# Side-chain changes in a minibinder against a retroviral-like aspartic protease

The target is a retroviral-like aspartic protease from the DPANN group.

Target sequence: MPITFRYKKINRPAPLEPIHAPAIPITLIGRKEKLDVIALVDSGADVSAISKDLADILGVDLAGKQEEVVGIGGKVPSVRTRIDASIRNAHERYTFTLNVMVVLDEKIEFGILLGRRDFFENFDVTFRENEEKIILKKVPPRHDAVMRI

Starting binder sequence: DEDEDFDAEANALNPYQRKARKLFRRIRKAKGNEEEIEKALELLSQYFFNFIYFIFRRRDKGISEETLKAYFDVAKSAMKQLEEMLDALEKRQ

Predicted complex (target, then binder):
Amino acid sequence: MPITFRYKKINRPAPLEPIHAPAIPITLIGRKEKLDVIALVDSGADVSAISKDLADILGVDLAGKQEEVVGIGGKVPSVRTRIDASIRNAHERYTFTLNVMVVLDEKIEFGILLGRRDFFENFDVTFRENEEKIILKKVPPRHDAVMRI
Amino acid sequence: DEDEDFDAEANALNPYQRKARKLFRRIRKAKGNEEEIEKALELLSQYFFNFIYFIFRRRDKGISEETLKAYFDVAKSAMKQLEEMLDALEKRQ
């Protein structure tokens, strides 16, 4: 069954008007800790990203090669890793693995952005802008598993 | 009322993240209806988005201290409203 979330009205300092953002609650599951956070679903992001302070608390593996990522405060050093995540409402719960980039610049403090290569591979995402809703439909895993030779 | 979910690793969070995590756990425990939960998450989202926006604007170097404070004040006001809402929900329990 699909999970629907309403857009979140985000007030800003006057005279700026509020924005309505496709933000959802998500549980991130690391080796050390589980954290509930609000994440932006961002179809403009190639890959999901989390901040280093969040990654440290979760205890995610940072041993990979450093890369540069664009789209979060410019070009910053980052590392690929994997985390488990869970999304739920009153009726449905889905648990899945995200491949994420951990942004290593500790001066950049943010929660998480959910991007196309990871989140949208787990869910068909529908943005109903006129209704201010985001609809998530879990999709089957891809059929390129090794054992399908 | 209960601190058993708060561990030593959580103490490494900056003050804003620590408060947001604590409020998120209260939302889950409060057993509000769907509309109440959506409103609570909307208020909590003020912190995440205004805090993220603050970081991006700081990198822009054009942000005055007055503007930065205004964003923090919006986030702080929303968290206060959320605390009041959660207090009311918890008394109903």

All structures and binding effects described here are computed predictions, not measurements.

## Helix 3 and the target's K8 to N11 stretch

The first mutant combines L41A and I55F in binder helix 3 and is predicted to bind far worse. L41 rests against target P25, while I55 only grazes target E109. The model cannot place the mutant reliably, so either the shortened side chain or the added ring could be responsible. The starting sequence remains the working design.

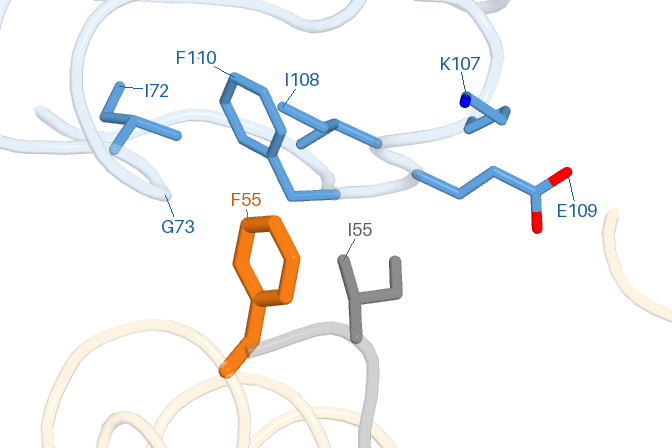
I55F near target K107 to F110, with the old side chain gray, the new one orange and target residues blue. Each close-up shows one of several predicted models, with close polar atoms joined by dashes; the text goes by what most predictions agree on, which may be fewer bonds.

Changing E42M, Q46H, F51N and I55Y together gives a much poorer predicted binder, with no dependable pose. Binder E42 and Q46 both hydrogen-bond to the backbone of target K9, whereas F51 has no lasting contact. Disturbing those bonds is a plausible cause, but four changes cannot be disentangled.

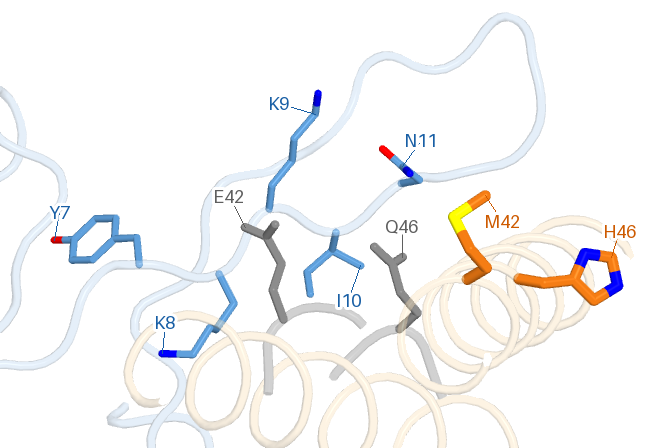
Q46H and E42M beside target Y7 to N11.

E42V alone is predicted to be very harmful, again leaving the binding pose uncertain. The glutamate lies against target K8 and K9, a positively charged stretch of strand. Valine has neither a negative charge nor a side-chain hydrogen-bond acceptor, which suggests that this site needs a carboxylate.

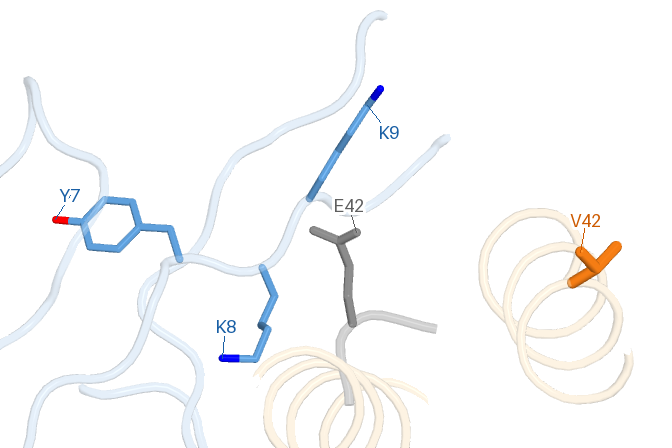
E42V beside target Y7, K8 and K9.

With S45A and Q46S, the binder is predicted to bind better. Binder S45 touches only target K8, but alanine also reaches the nonpolar I10 and I38. S46 gives up the glutamine's bond to the target K9 backbone and bonds to that of N11. Nearby, binder F49 trades target A23 and L40 for R12 and I19. Two small side chains may let the helix settle more snugly, and both enter the working design.

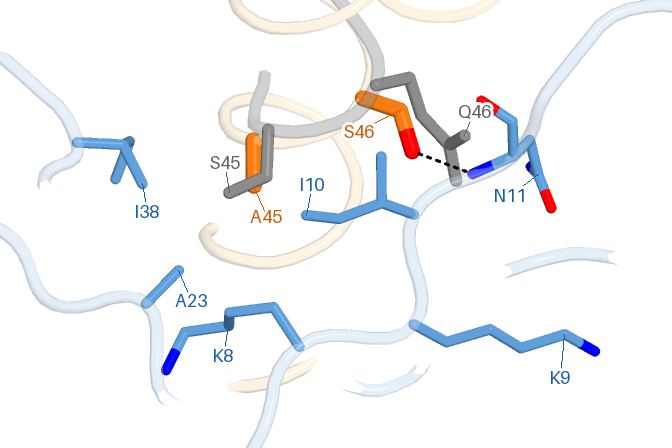
Q46S and S45A with target K8 to N11, A23 and I38.

The pair E42Y and A45V makes the binder far less likely to bind, by the model, and no reliable complex emerges. Tyrosine removes the carboxylate beside target K8 and K9, and valine adds bulk against target I10 and I38. Since replacing E42 can be so costly by itself, we learn little about valine.

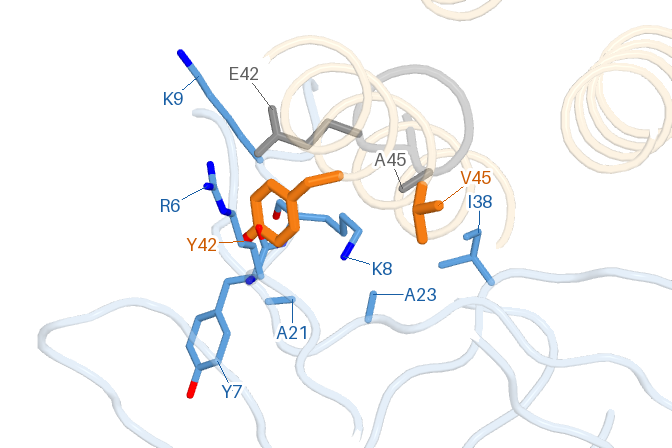
E42Y and A45V near target R6 to K9, A23 and I38.

## The target's surface around I38

A mutant carrying F24Y, A45E, F48A and F56M is predicted to bind much worse. In the working design, F24 of helix 2 covers target P25, D36, V37 and I38. A45 and F48 also touch target I38, and F56 meets target D53. Putting a charge against this nonpolar patch while removing a ring could be costly, although there is no trustworthy pose to confirm it.

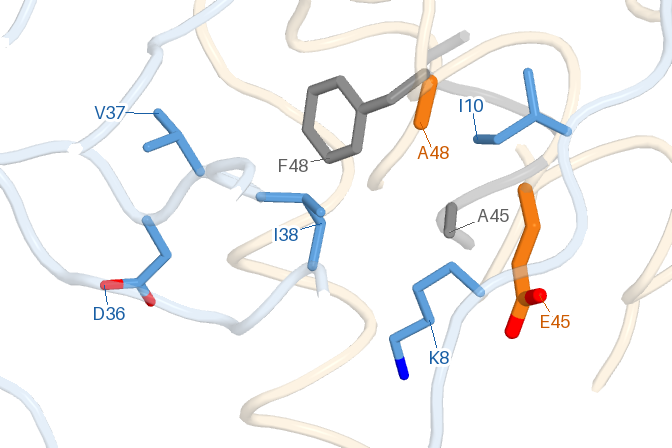
A45E and F48A with target K8, I10 and D36 to I38.

L13I, R18M, F24M and Y71D together are predicted to be very harmful. Binder L13 leans on D53 and I57 of a target helix, F24 covers the patch around target I38, and Y71 in helix 4 touches target P13. R18 has no stable partner. Three packing sites change at once, and the model finds no convincing arrangement, so the cause stays open.

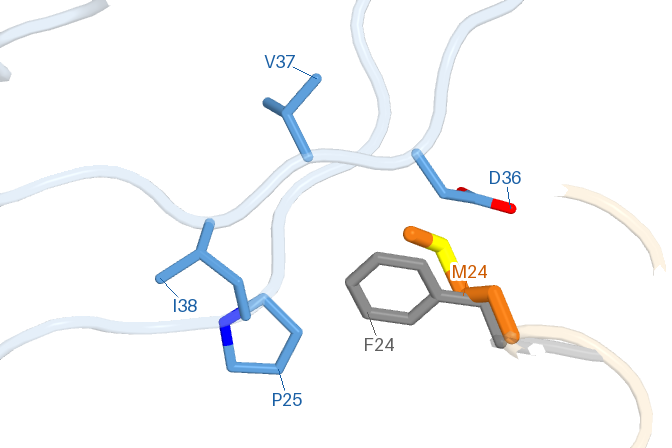
F24M near target P25 and D36 to I38.

The single change F48Q yields a better predicted binder. The phenylalanine in helix 3 only packs against target I38. Glutamine keeps that contact, reaches target F110, and hydrogen-bonds to the backbones of both. A surface that looks hydrophobic can still expose backbone polar groups, and the amide probably helps by satisfying them. Q48 joins the working design.

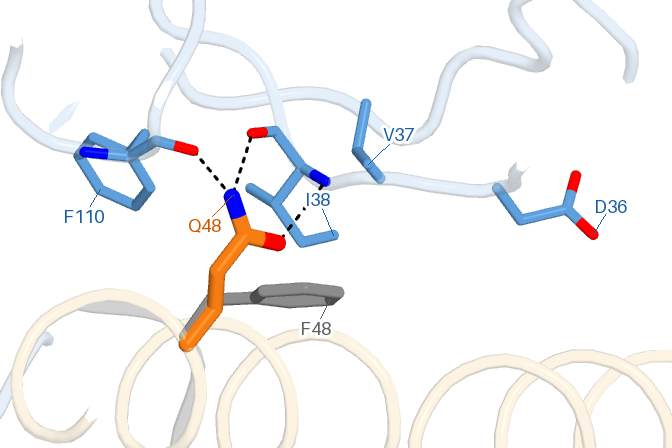
F48Q with target D36 to I38 and F110.

## The flanking helices and the target's K107 to F110 loop

Combining F56H and Y71F makes the binder less likely to bind, by the model. Binder F56 touches target S51, D53 and K107. Histidine keeps only K107 of these and adds a bond to the target E106 backbone, while F71 loses hold of target P13. The pose shifts, and binder R21 loses its salt bridge to target E33. These losses may outweigh the new contacts, and neither change is kept.

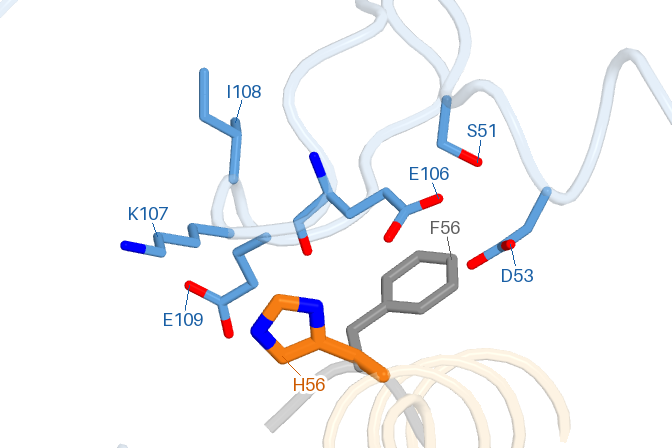
F56H with target S51, D53 and E106 to E109.

A10F, in helix 1, is predicted to be harmless but brings no gain. Neither side chain makes a persistent contact with the target, so the extra hydrophobic surface apparently goes unused. The working design keeps alanine.

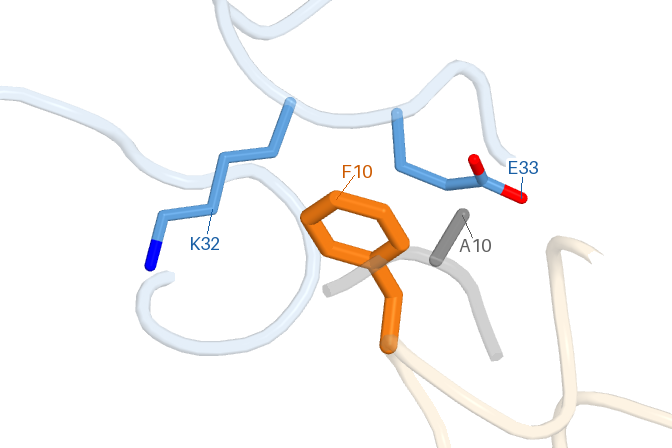
A10F with target K32 and E33.

The mutant with F6Y, E9F, E42V and Y71N is a far poorer predicted binder. In helix 1, F6 touches target K32 and E33, while E9 has no regular partner. Y71 rests on target P13. The new pose is uncertain, but E42V is already very harmful alone in an earlier prediction and could account for the result.

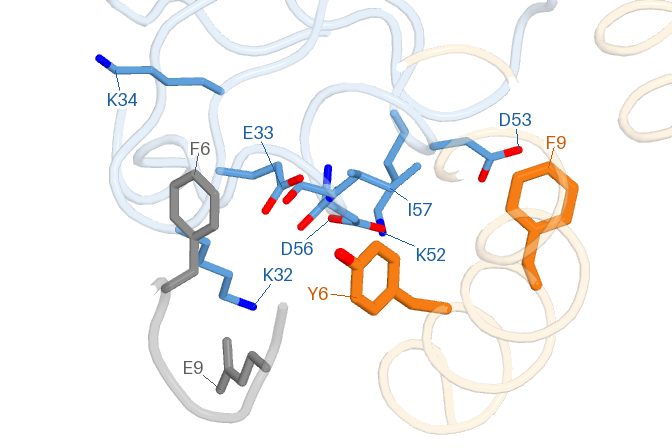
F6Y and E9F near target K32 to K34, D53 and I57.

Together, Q17K, F49Y, F56Q and K69R are predicted to be helpful. In helix 2, K17 keeps the contact with target I57 and adds a salt bridge to target E33. Y49 touches the same target residues as the phenylalanine: I10, R12, I19, E109 and F110. Q56 leaves target S51 and D53, stays against K107, and bonds to the I108 backbone. Binder position 69 makes no steady contact either way. The new polar interactions are plausible contributors, though none is isolated, and all four changes are carried forward.

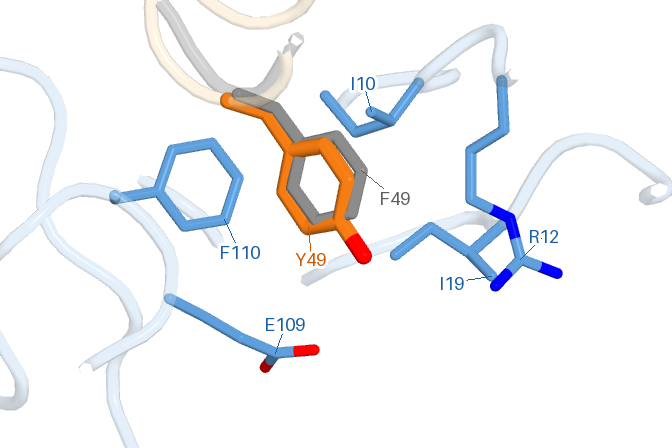
F49Y with target I10, R12, I19, E109 and F110.

## The charged and nonpolar contacts of helices 2 and 3

With E42D, the binder is predicted to bind about as well as the working design. Aspartate preserves the packing on target K8 and K9 and the K9 backbone bond, and adds a salt bridge to target R6. Meanwhile, binder E38 loses its bridge to target K8 and binder L41 leaves target P25. The carboxylate seems to matter more than side-chain length. E42 stays.

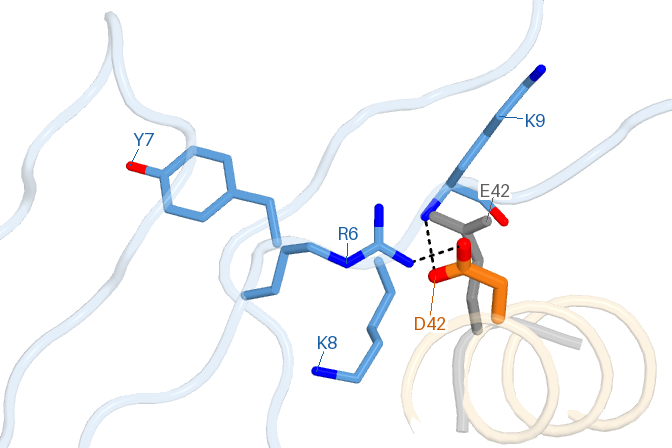
E42D with target R6 to K9.

D1S and I55A leave the binder about as likely to bind, by the model. Position 1 makes no lasting contact with either side chain. I55 now just brushes target D53, whereas A55 packs against target E109 in a shifted pose. Binder K17 and R25 gain salt bridges, but R21 loses one and L41 and A45 lose some packing. The exchanges appear to cancel, and the working design is unchanged.

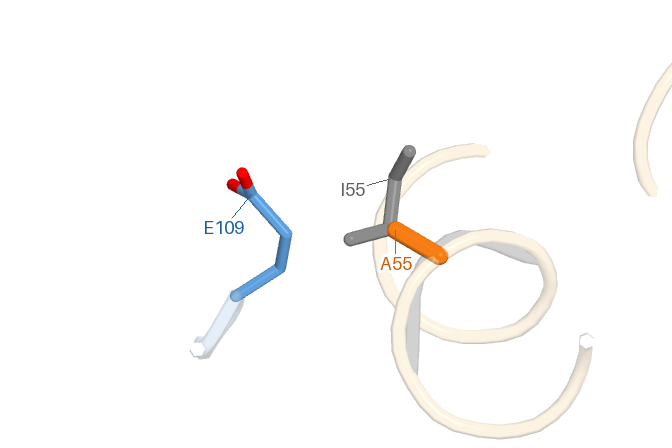
I55A beside target E109.

A12S, A20L, F51Y and M79A produce a mutant that is predicted to bind better. In helix 2, A20 scarcely reaches target D36, while the longer leucine packs against L35 on the same target strand. The other three positions have no consistent target contact before or after. The leucine pairing is the most visible explanation, although effects on the binder's own fold cannot be excluded. All four changes pass into the working design.

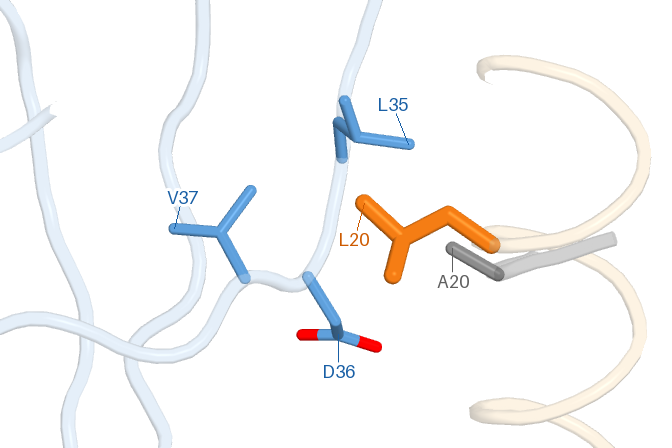
A20L with target L35, D36 and V37.

L13N with F24L is predicted to be harmful. N13 loses the leucine's contacts with target D53 and I57. L24 keeps target P25 and D36 but no longer reaches V37 or I38. Despite some new packing elsewhere, binder K17, L20 and R21 also lose contacts with target E33 to L35. Helix 2 probably sits less securely with less nonpolar surface, and both changes are dropped.

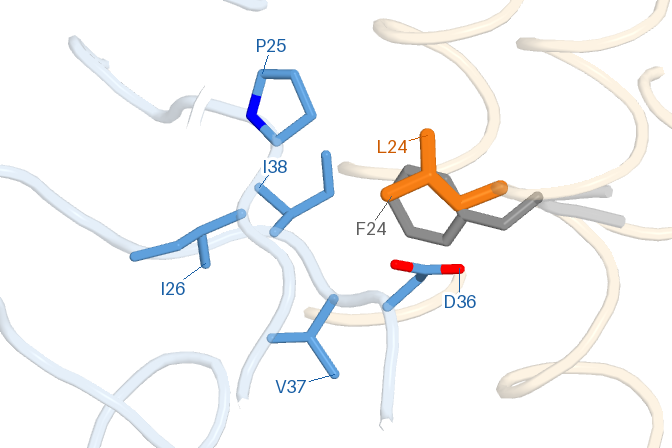
F24L with target P25, I26 and D36 to I38.

A mutant with R28Y, A45I, S46Q and D60E is a poorer predicted binder. Y28 touches target D36 but cannot keep the arginine's salt bridge to it. I45 adds contact with target I10. Q46 bonds to both the side chain and backbone of target N11 but loses the K9 backbone bond that S46 makes by this stage. Position 60 loses a marginal contact with target K107. Binder L20 and R21 also come away from target L35, so the larger helix 3 side chains may displace helix 2. None of these changes is kept.

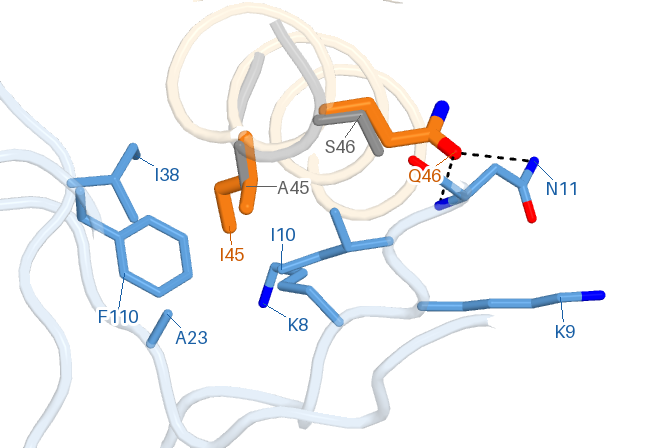
A45I and S46Q with target K8 to N11, I38 and F110.

## What the target wants from a binder

The best design overall carries A12S, Q17K, A20L, S45A, Q46S, F48Q, F49Y, F51Y, F56Q, K69R and M79A. It is predicted to bind far better than the start, with a confidently modelled interface.

Final binder sequence: DEDEDFDAEANSLNPYKRKLRKLFRRIRKAKGNEEEIEKALELLASYQYNYIYFIQRRRDKGISEETLRAYFDVAKSAAKQLEEMLDALEKRQ

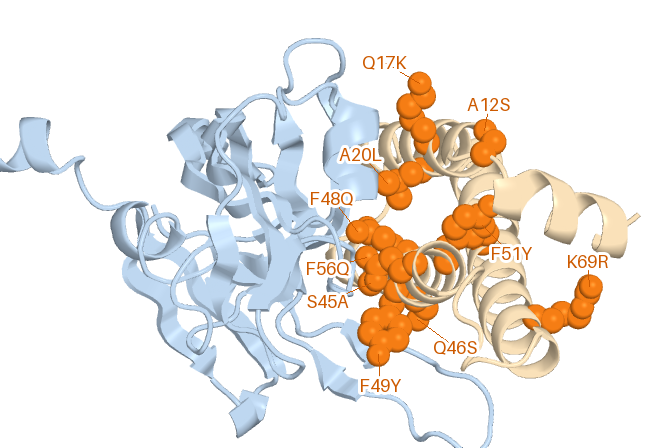
The final complex, with the target pale blue, the binder pale orange and side chains that differ from the start shown as orange spheres.

The clearest preferences lie in binder helix 3. The predictions favor an acidic residue at 42, beside target K8 and K9, and glutamine at 48, bonding to the backbones of target I38 and F110. With less certainty, because these changes come in groups, they favor small residues at 45 and 46 and glutamine at 56. An aromatic ring at 49 spans target I10, R12, I19 and F110.

On helix 2, the favored pattern pairs nonpolar L13, L20 and F24 with target I57, L35 and the patch around I38, respectively. Positive side chains at binder positions 17, 21 and 28 meet the acidic target residues E33 and D36. Binder Y71 adds packing on target P13.

The predictions argue most directly against removing the carboxylate at binder position 42. They also caution against enlarging 45, placing a ring at 55, or replacing L13, F24 or Y71, though those changes are only seen in combinations.